# Redesigning a nanobody against tubulin-specific chaperone A

The target is tubulin-specific chaperone A from Cantharellales.

Target sequence: MSQHDIDNVRRQMKIKTGSVKRLWKEHNLYRQEALQLKVKHDKLVADGADEYDIKNAKKIWDEGEKMISDSENRLAKAIIELRELVVR

Starting nanobody, numbered sequentially: QVQLQESGGGLVQAGGSLRVSCAASGRTSDISVMAWFRQAPGKEREFLAAMGLADRARYGDSVRGRFTISRDYAKNSVDLQLDGLRPEDTAVYYCAAKEKGFRFGREEVYDYWGQGTQVTVSS

All structures and effects on binding described here come from computation, and none has been measured.

## 1. A54W and D55S

This variant scores below the starting design, the first parent. In the parent's CDR2 loop, Ala54 rests against the target's Leu23 and Asp55 forms a salt bridge with the target's Arg22. The variant cannot be placed reliably, perhaps because tryptophan needs far more room than alanine, though serine may also contribute.

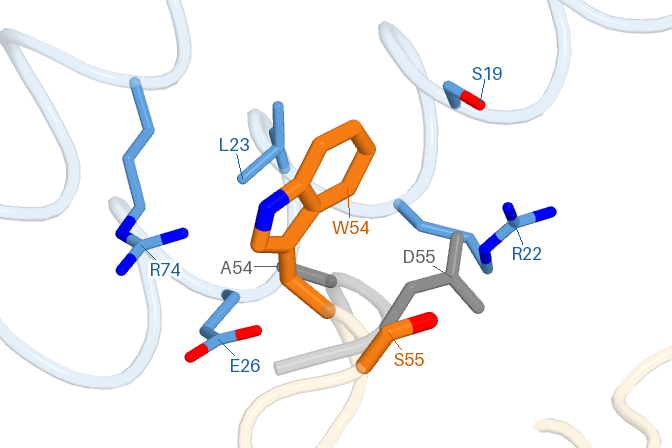
A54W and D55S near target Arg22 and Leu23, with old side chains gray, new ones orange and target residues blue. Each close-up shows one of several predicted models, with close polar atoms joined by dashes; the text follows the consensus of the predictions, so the two can differ.

## 2. K100T and G101V

Predicted affinity rises with these CDR3 replacements. Lys100 only grazed the target, whereas Thr100 packs against its Glu33. Val101 keeps glycine's backbone hydrogen bond to Glu33 and adds packing against target Leu29 and Tyr30. Short, branched side chains seem to fit this helical surface, although their contributions cannot be separated. The variant becomes the parent.

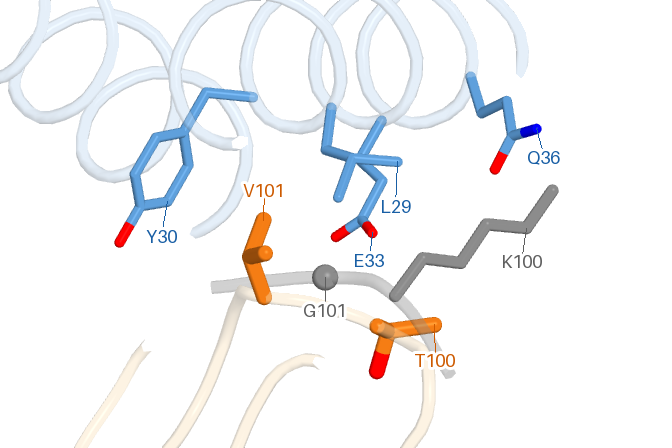
K100T and G101V beside target Leu29, Tyr30 and Glu33.

## 3. S32D and L53F

The pair brings a large predicted loss, and no dependable model of the complex. The parent's Ser32, in CDR1, brushes target Leu29. Its Leu53 packs against target Lys25 and Glu26 and makes a backbone hydrogen bond to Arg22. Either a charge beside leucine or an oversized ring could be responsible.

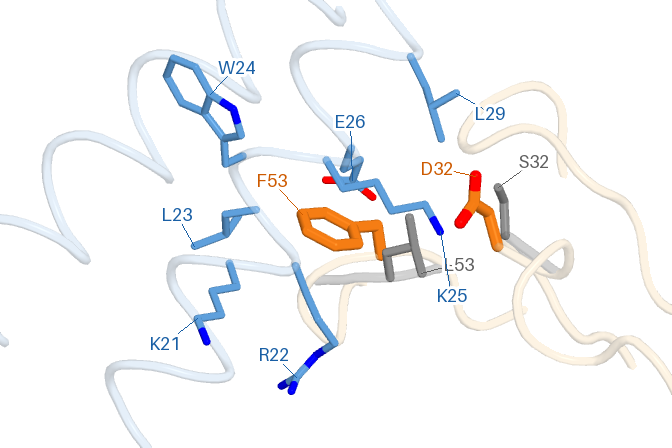
S32D and L53F laid onto the parent's pose, near target Arg22, Lys25, Glu26 and Leu29.

## 4. L53I and R103T

This variant comes out behind in the prediction. Ile53 still packs against target Lys25 and Glu26 but lacks the backbone bond to Arg22, and Thr103 gives up arginine's salt bridge to target Glu63. The binder's Ser29 also loses its backbone bond to target Lys25. Extra packing by binder Ala54 and Val101 apparently cannot offset these polar losses.

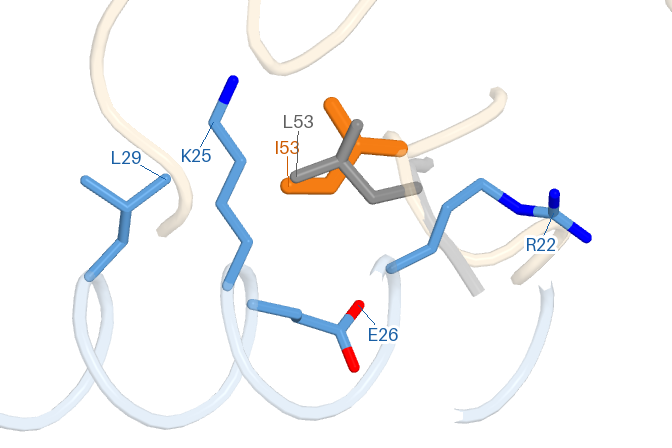
L53I beside target Arg22, Lys25 and Glu26.

## 5. G52R and F102G

Predicted affinity falls sharply, and the binding position becomes uncertain. The parent's Phe102, in CDR3, lies against target Tyr30, Glu33, Leu37, Gly64 and Met67, a largely nonpolar patch that glycine has no side chain to cover. Arginine may also crowd position 52, where glycine just reaches target Glu26.

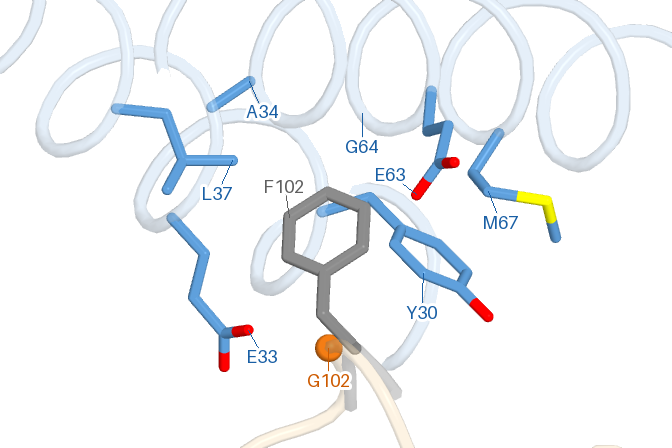
F102G laid onto the parent's pose, among target Tyr30, Leu37 and Met67.

## 6. T100V

The variant scores far below the parent and has no trustworthy pose. Thr100 packs against target Glu33, and valine has nearly the same shape but no hydroxyl. Polarity may matter beside this acidic residue, but the contacts do not explain so large an effect.

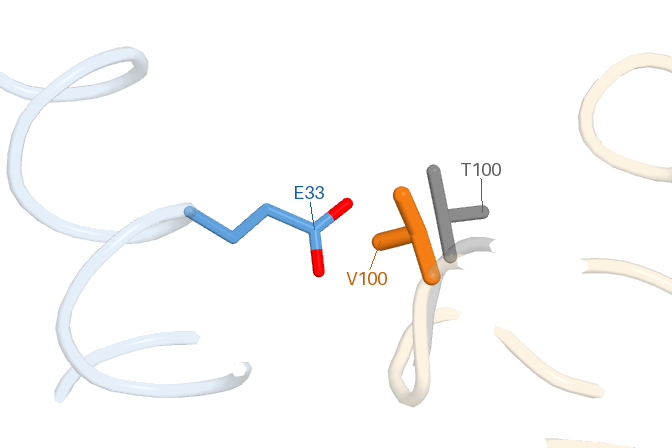
T100V beside target Glu33.

## 7. F102R

A large predicted loss follows, with no convincing placement of the nanobody. Although the target's Glu33 and Glu63 are close, the phenylalanine ring also covers its Tyr30, Leu37 and Met67. A flexible, charged arginine is probably a poor match for that hydrophobic surface.

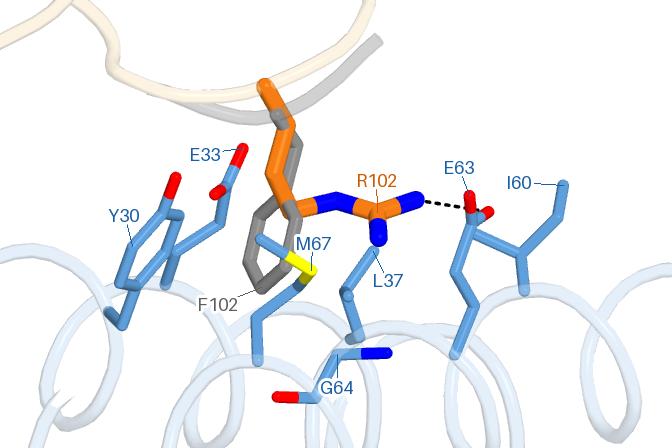
F102R among target Tyr30, Glu33, Leu37, Glu63 and Met67.

## 8. L53Y

This variant comes out far behind in the prediction and cannot be positioned with confidence. Leu53 fits against target Lys25 and Glu26 while its backbone bonds to Arg22. With the earlier phenylalanine variant, the result suggests that an aromatic ring is too bulky here.

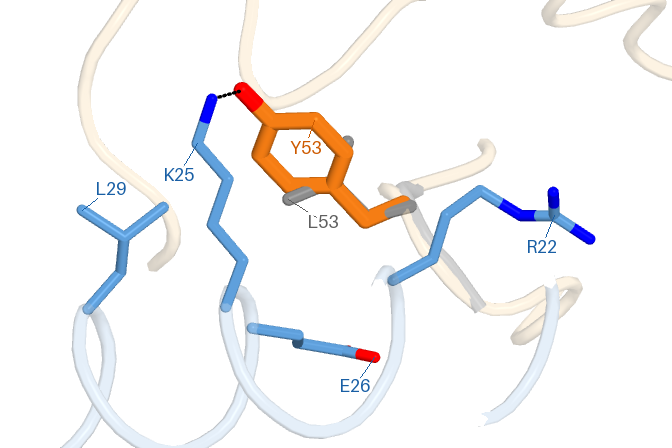
L53Y beside target Arg22, Lys25 and Glu26.

## 9. G52N and D55Y

Predicted affinity falls steeply, leaving no reliable pose. Tyrosine cannot reproduce Asp55's salt bridge to target Arg22, and asparagine adds bulk where Gly52 skims target Glu26. CDR2 may need glycine's small size or flexibility, but neither replacement is tested alone.

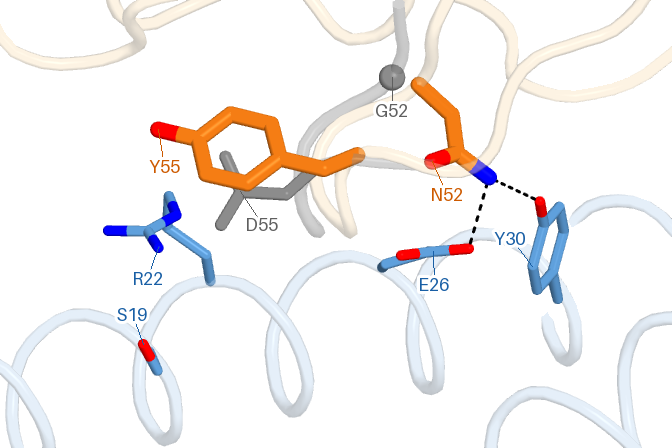
G52N and D55Y near target Arg22 and Glu26.

## 10. A54R and F102Y

The variant scores far below the parent, with its placement unresolved. Ala54 packs against target Leu23 and makes a backbone hydrogen bond to target Arg74, so arginine would bring bulk and like charge. Tyrosine keeps the ring at 102 but adds a hydroxyl in mostly nonpolar surroundings. Either could account for the result.

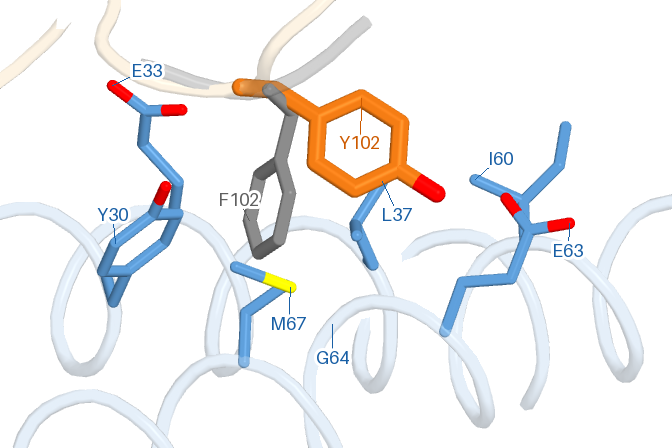
F102Y laid onto the parent's pose, among target Tyr30, Leu37 and Met67.

## 11. D55Q and E99R

Together these give a predicted gain. Gln55 trades the salt bridge to target Arg22 for a glancing contact. In CDR3, Glu99 grazed target Glu33, while Arg99 grazes Leu29. The binder's Val101 gains a backbone hydrogen bond to target Tyr30, though Ala54 loses its contacts with target Leu23 and Arg74. Removing an acid near Glu33 may relieve repulsion, but neither replacement can be credited alone. Both are carried forward.

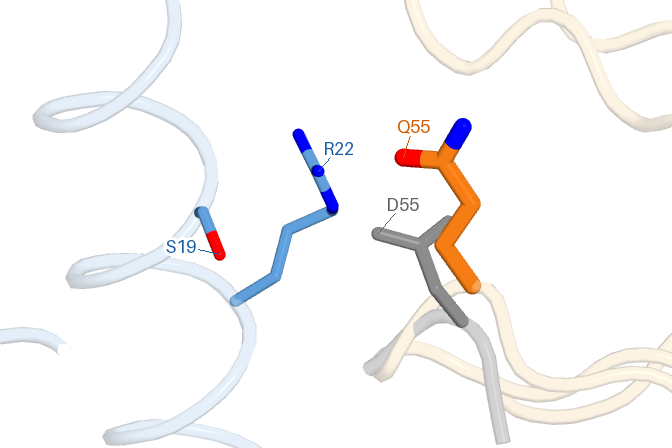
D55Q near target Ser19 and Arg22.

## 12. S32D and L53R

Predicted affinity falls far, and no credible pose emerges. The parent's Leu53 packs against target Arg22, Lys25 and Glu26, where a long arginine could be crowded and repelled by the two basic residues. Asp32, also present in variant 3, remains a possible cause.

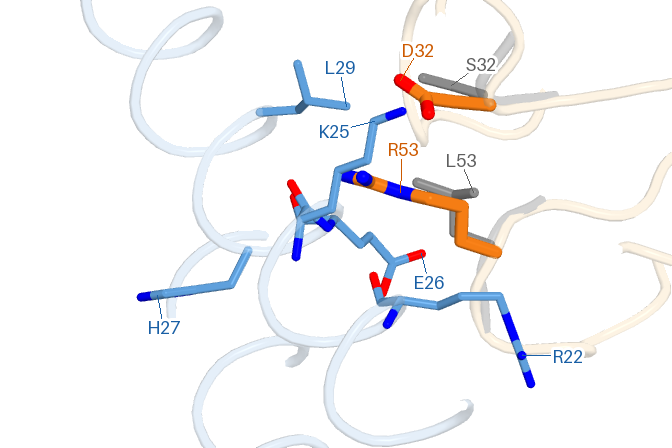
S32D and L53R laid onto the parent's pose, near target Arg22, Lys25, Glu26 and Leu29.

## 13. S29Y and R56Y

This variant scores below the parent. In CDR1, Tyr29 keeps the backbone bond to target Lys25 and adds packing against it. In CDR2, Tyr56 packs against target Arg74, removing a like-charge pairing but also the salt bridge to Asp70. Elsewhere some packing is gained, but binder Val101 loses its bond to target Tyr30, and Phe102 its contacts with target Ile60 and Glu63. The lost interactions seem to weigh more.

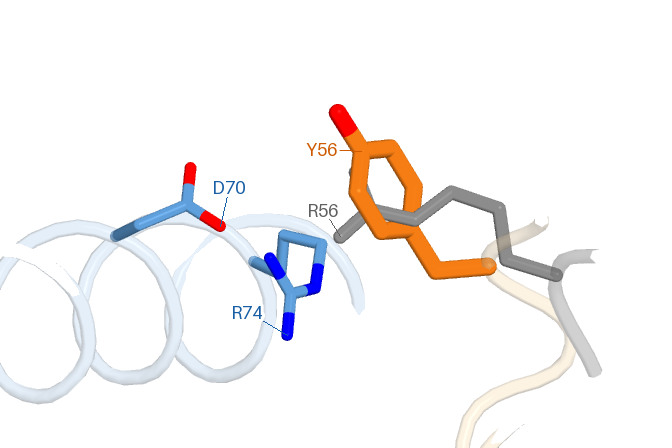
R56Y beside target Asp70 and Arg74.

## 14. R106L

The variant comes out ahead in the prediction and becomes the parent. Neither arginine nor leucine at this CDR3 position makes a consistent contact with the target, so contacts do not explain the gain. An indirect effect on loop shape is possible.

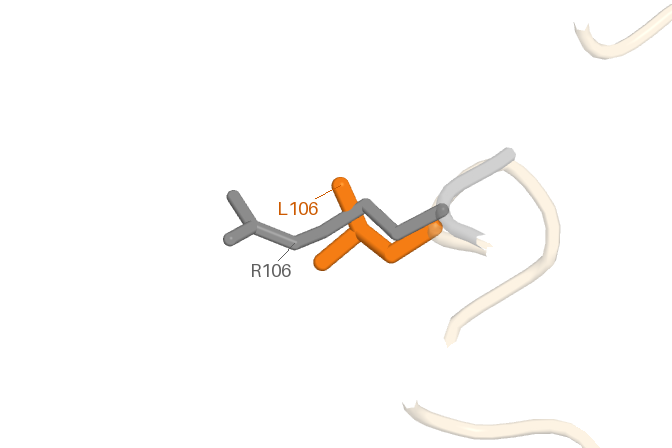
R106L, with no target residue close enough to be drawn.

## 15. S32P and Q55D

These replacements produce a predicted loss. Pro32 packs against target Leu29, which serine only brushed, and binder Ala54 recovers its contacts with target Leu23 and Arg74. However, the parent's Gln55 hydrogen-bonds to target Arg22, whereas Asp55 only grazes Arg22 and Arg74, without restoring the original salt bridge. That lost bond or proline's rigidity could be the cost.

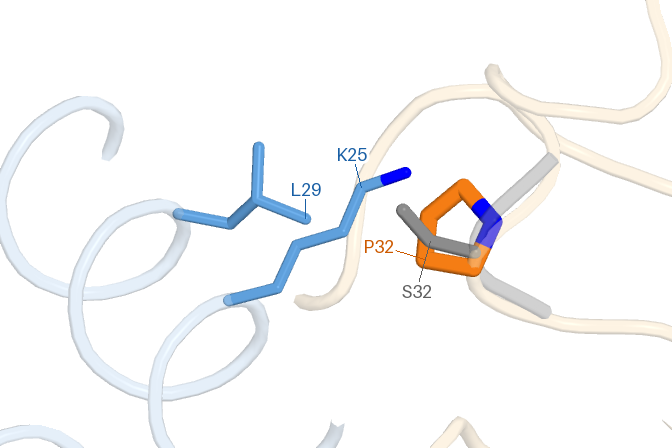
S32P beside target Lys25 and Leu29.

## 16. V101K

The variant scores far below the parent, and its binding position is undetermined. Val101 packs against target Leu29 and Tyr30, with backbone bonds to Tyr30 and Glu33. A long, charged lysine probably suits this nonpolar spot poorly, despite the acidic residues nearby.

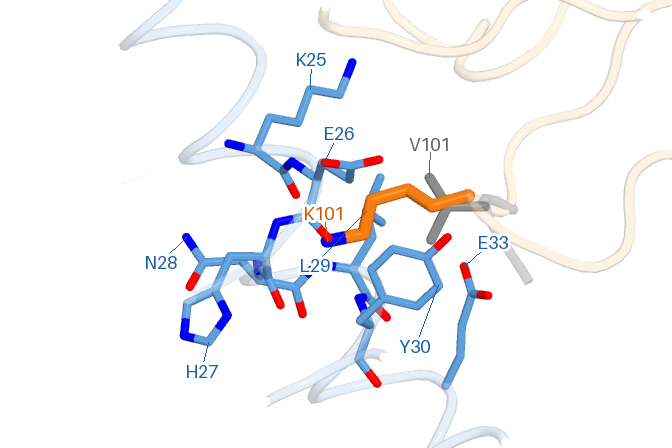
V101K laid onto the parent's pose, near target Leu29, Tyr30 and Glu33.

## 17. S29D and D111A

The predicted loss is large, and the complex cannot be modelled reliably. The binder's Ser29 bonds to target Lys25 through its backbone, so an acidic side chain need not help. Asp111 has no steady target contact but might support CDR3. The contacts do not reveal which replacement matters.

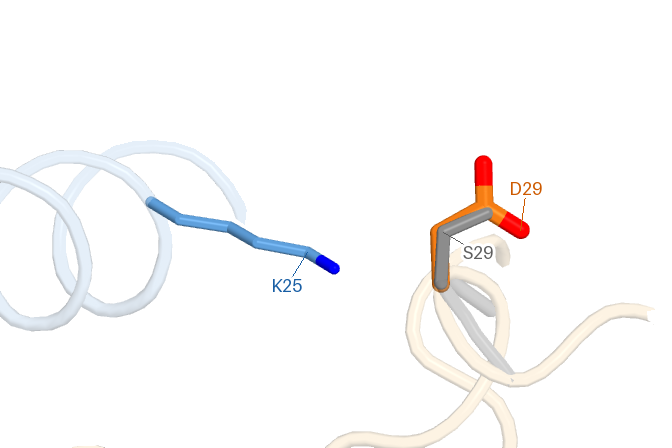
S29D laid onto the parent's pose, beside target Lys25.

## 18. S32P

Predicted affinity falls with proline alone. Pro32 again packs against target Leu29, binder Ala54 regains target Leu23 and Arg74, and binder Arg56 adds a salt bridge to target Glu26. Yet the binder's Arg103 loses its salt bridge to target Glu63. Proline may shift how the loops sit, and could by itself explain the loss in variant 15.

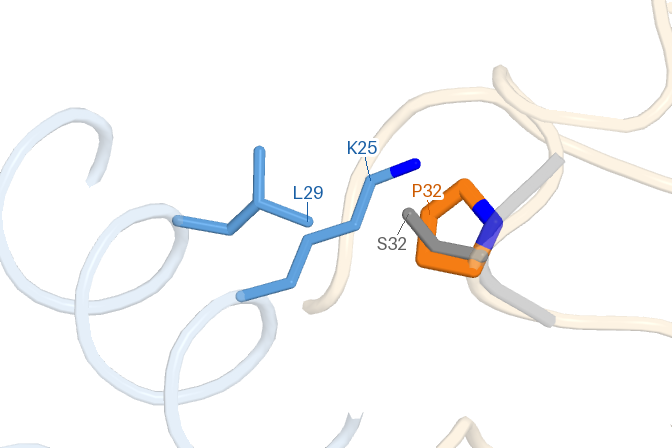
S32P beside target Lys25 and Leu29.

## The resulting design

The best design is variant 14, carrying D55Q, E99R, K100T, G101V and R106L. It scores far above the starting nanobody, and its interface is predicted with confidence.

Final sequence: QVQLQESGGGLVQAGGSLRVSCAASGRTSDISVMAWFRQAPGKEREFLAAMGLAQRARYGDSVRGRFTISRDYAKNSVDLQLDGLRPEDTAVYYCAAKRTVFRFGLEEVYDYWGQGTQVTVSS

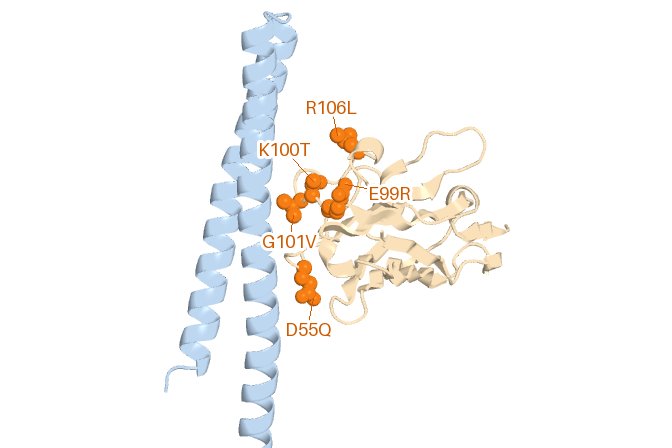
The final complex, with the target pale blue, the binder pale orange and side chains that differ from the start as orange spheres.

## What this target wants from a binder

In CDR3, the predictions favor phenylalanine at 102, covering target Tyr30, Leu37, Ile60, Glu63, Gly64 and Met67. Beside it they favor a compact hydrophobic valine at 101 against target Leu29 and Tyr30, and a small polar threonine at 100 against Glu33. The backbone at 101 and 102 hydrogen-bonds to target Glu33, and Arg103 pairs with target Glu63. Leucine is preferred to arginine at 106, for reasons unclear.

In CDR2, they favor leucine at 53 against target Arg22, Lys25 and Glu26, and arginine at 56 opposite Asp70. Gln55, which arrived with Arg99, hydrogen-bonds to target Arg22. Framework Tyr73 also packs against that arginine, and the backbone of the binder's Ser29 holds target Lys25.

The predictions disfavor positive charge at 101 or 102, valine at 100, tyrosine at 53 and proline at 32. Larger residues at 52 and 54, and aspartate at 29 or 32, are suspect, though tested only in pairs. Added packing is not enough by itself: the variants that gain it while giving up the salt bridge from Arg56 or Arg103 all score below their parents.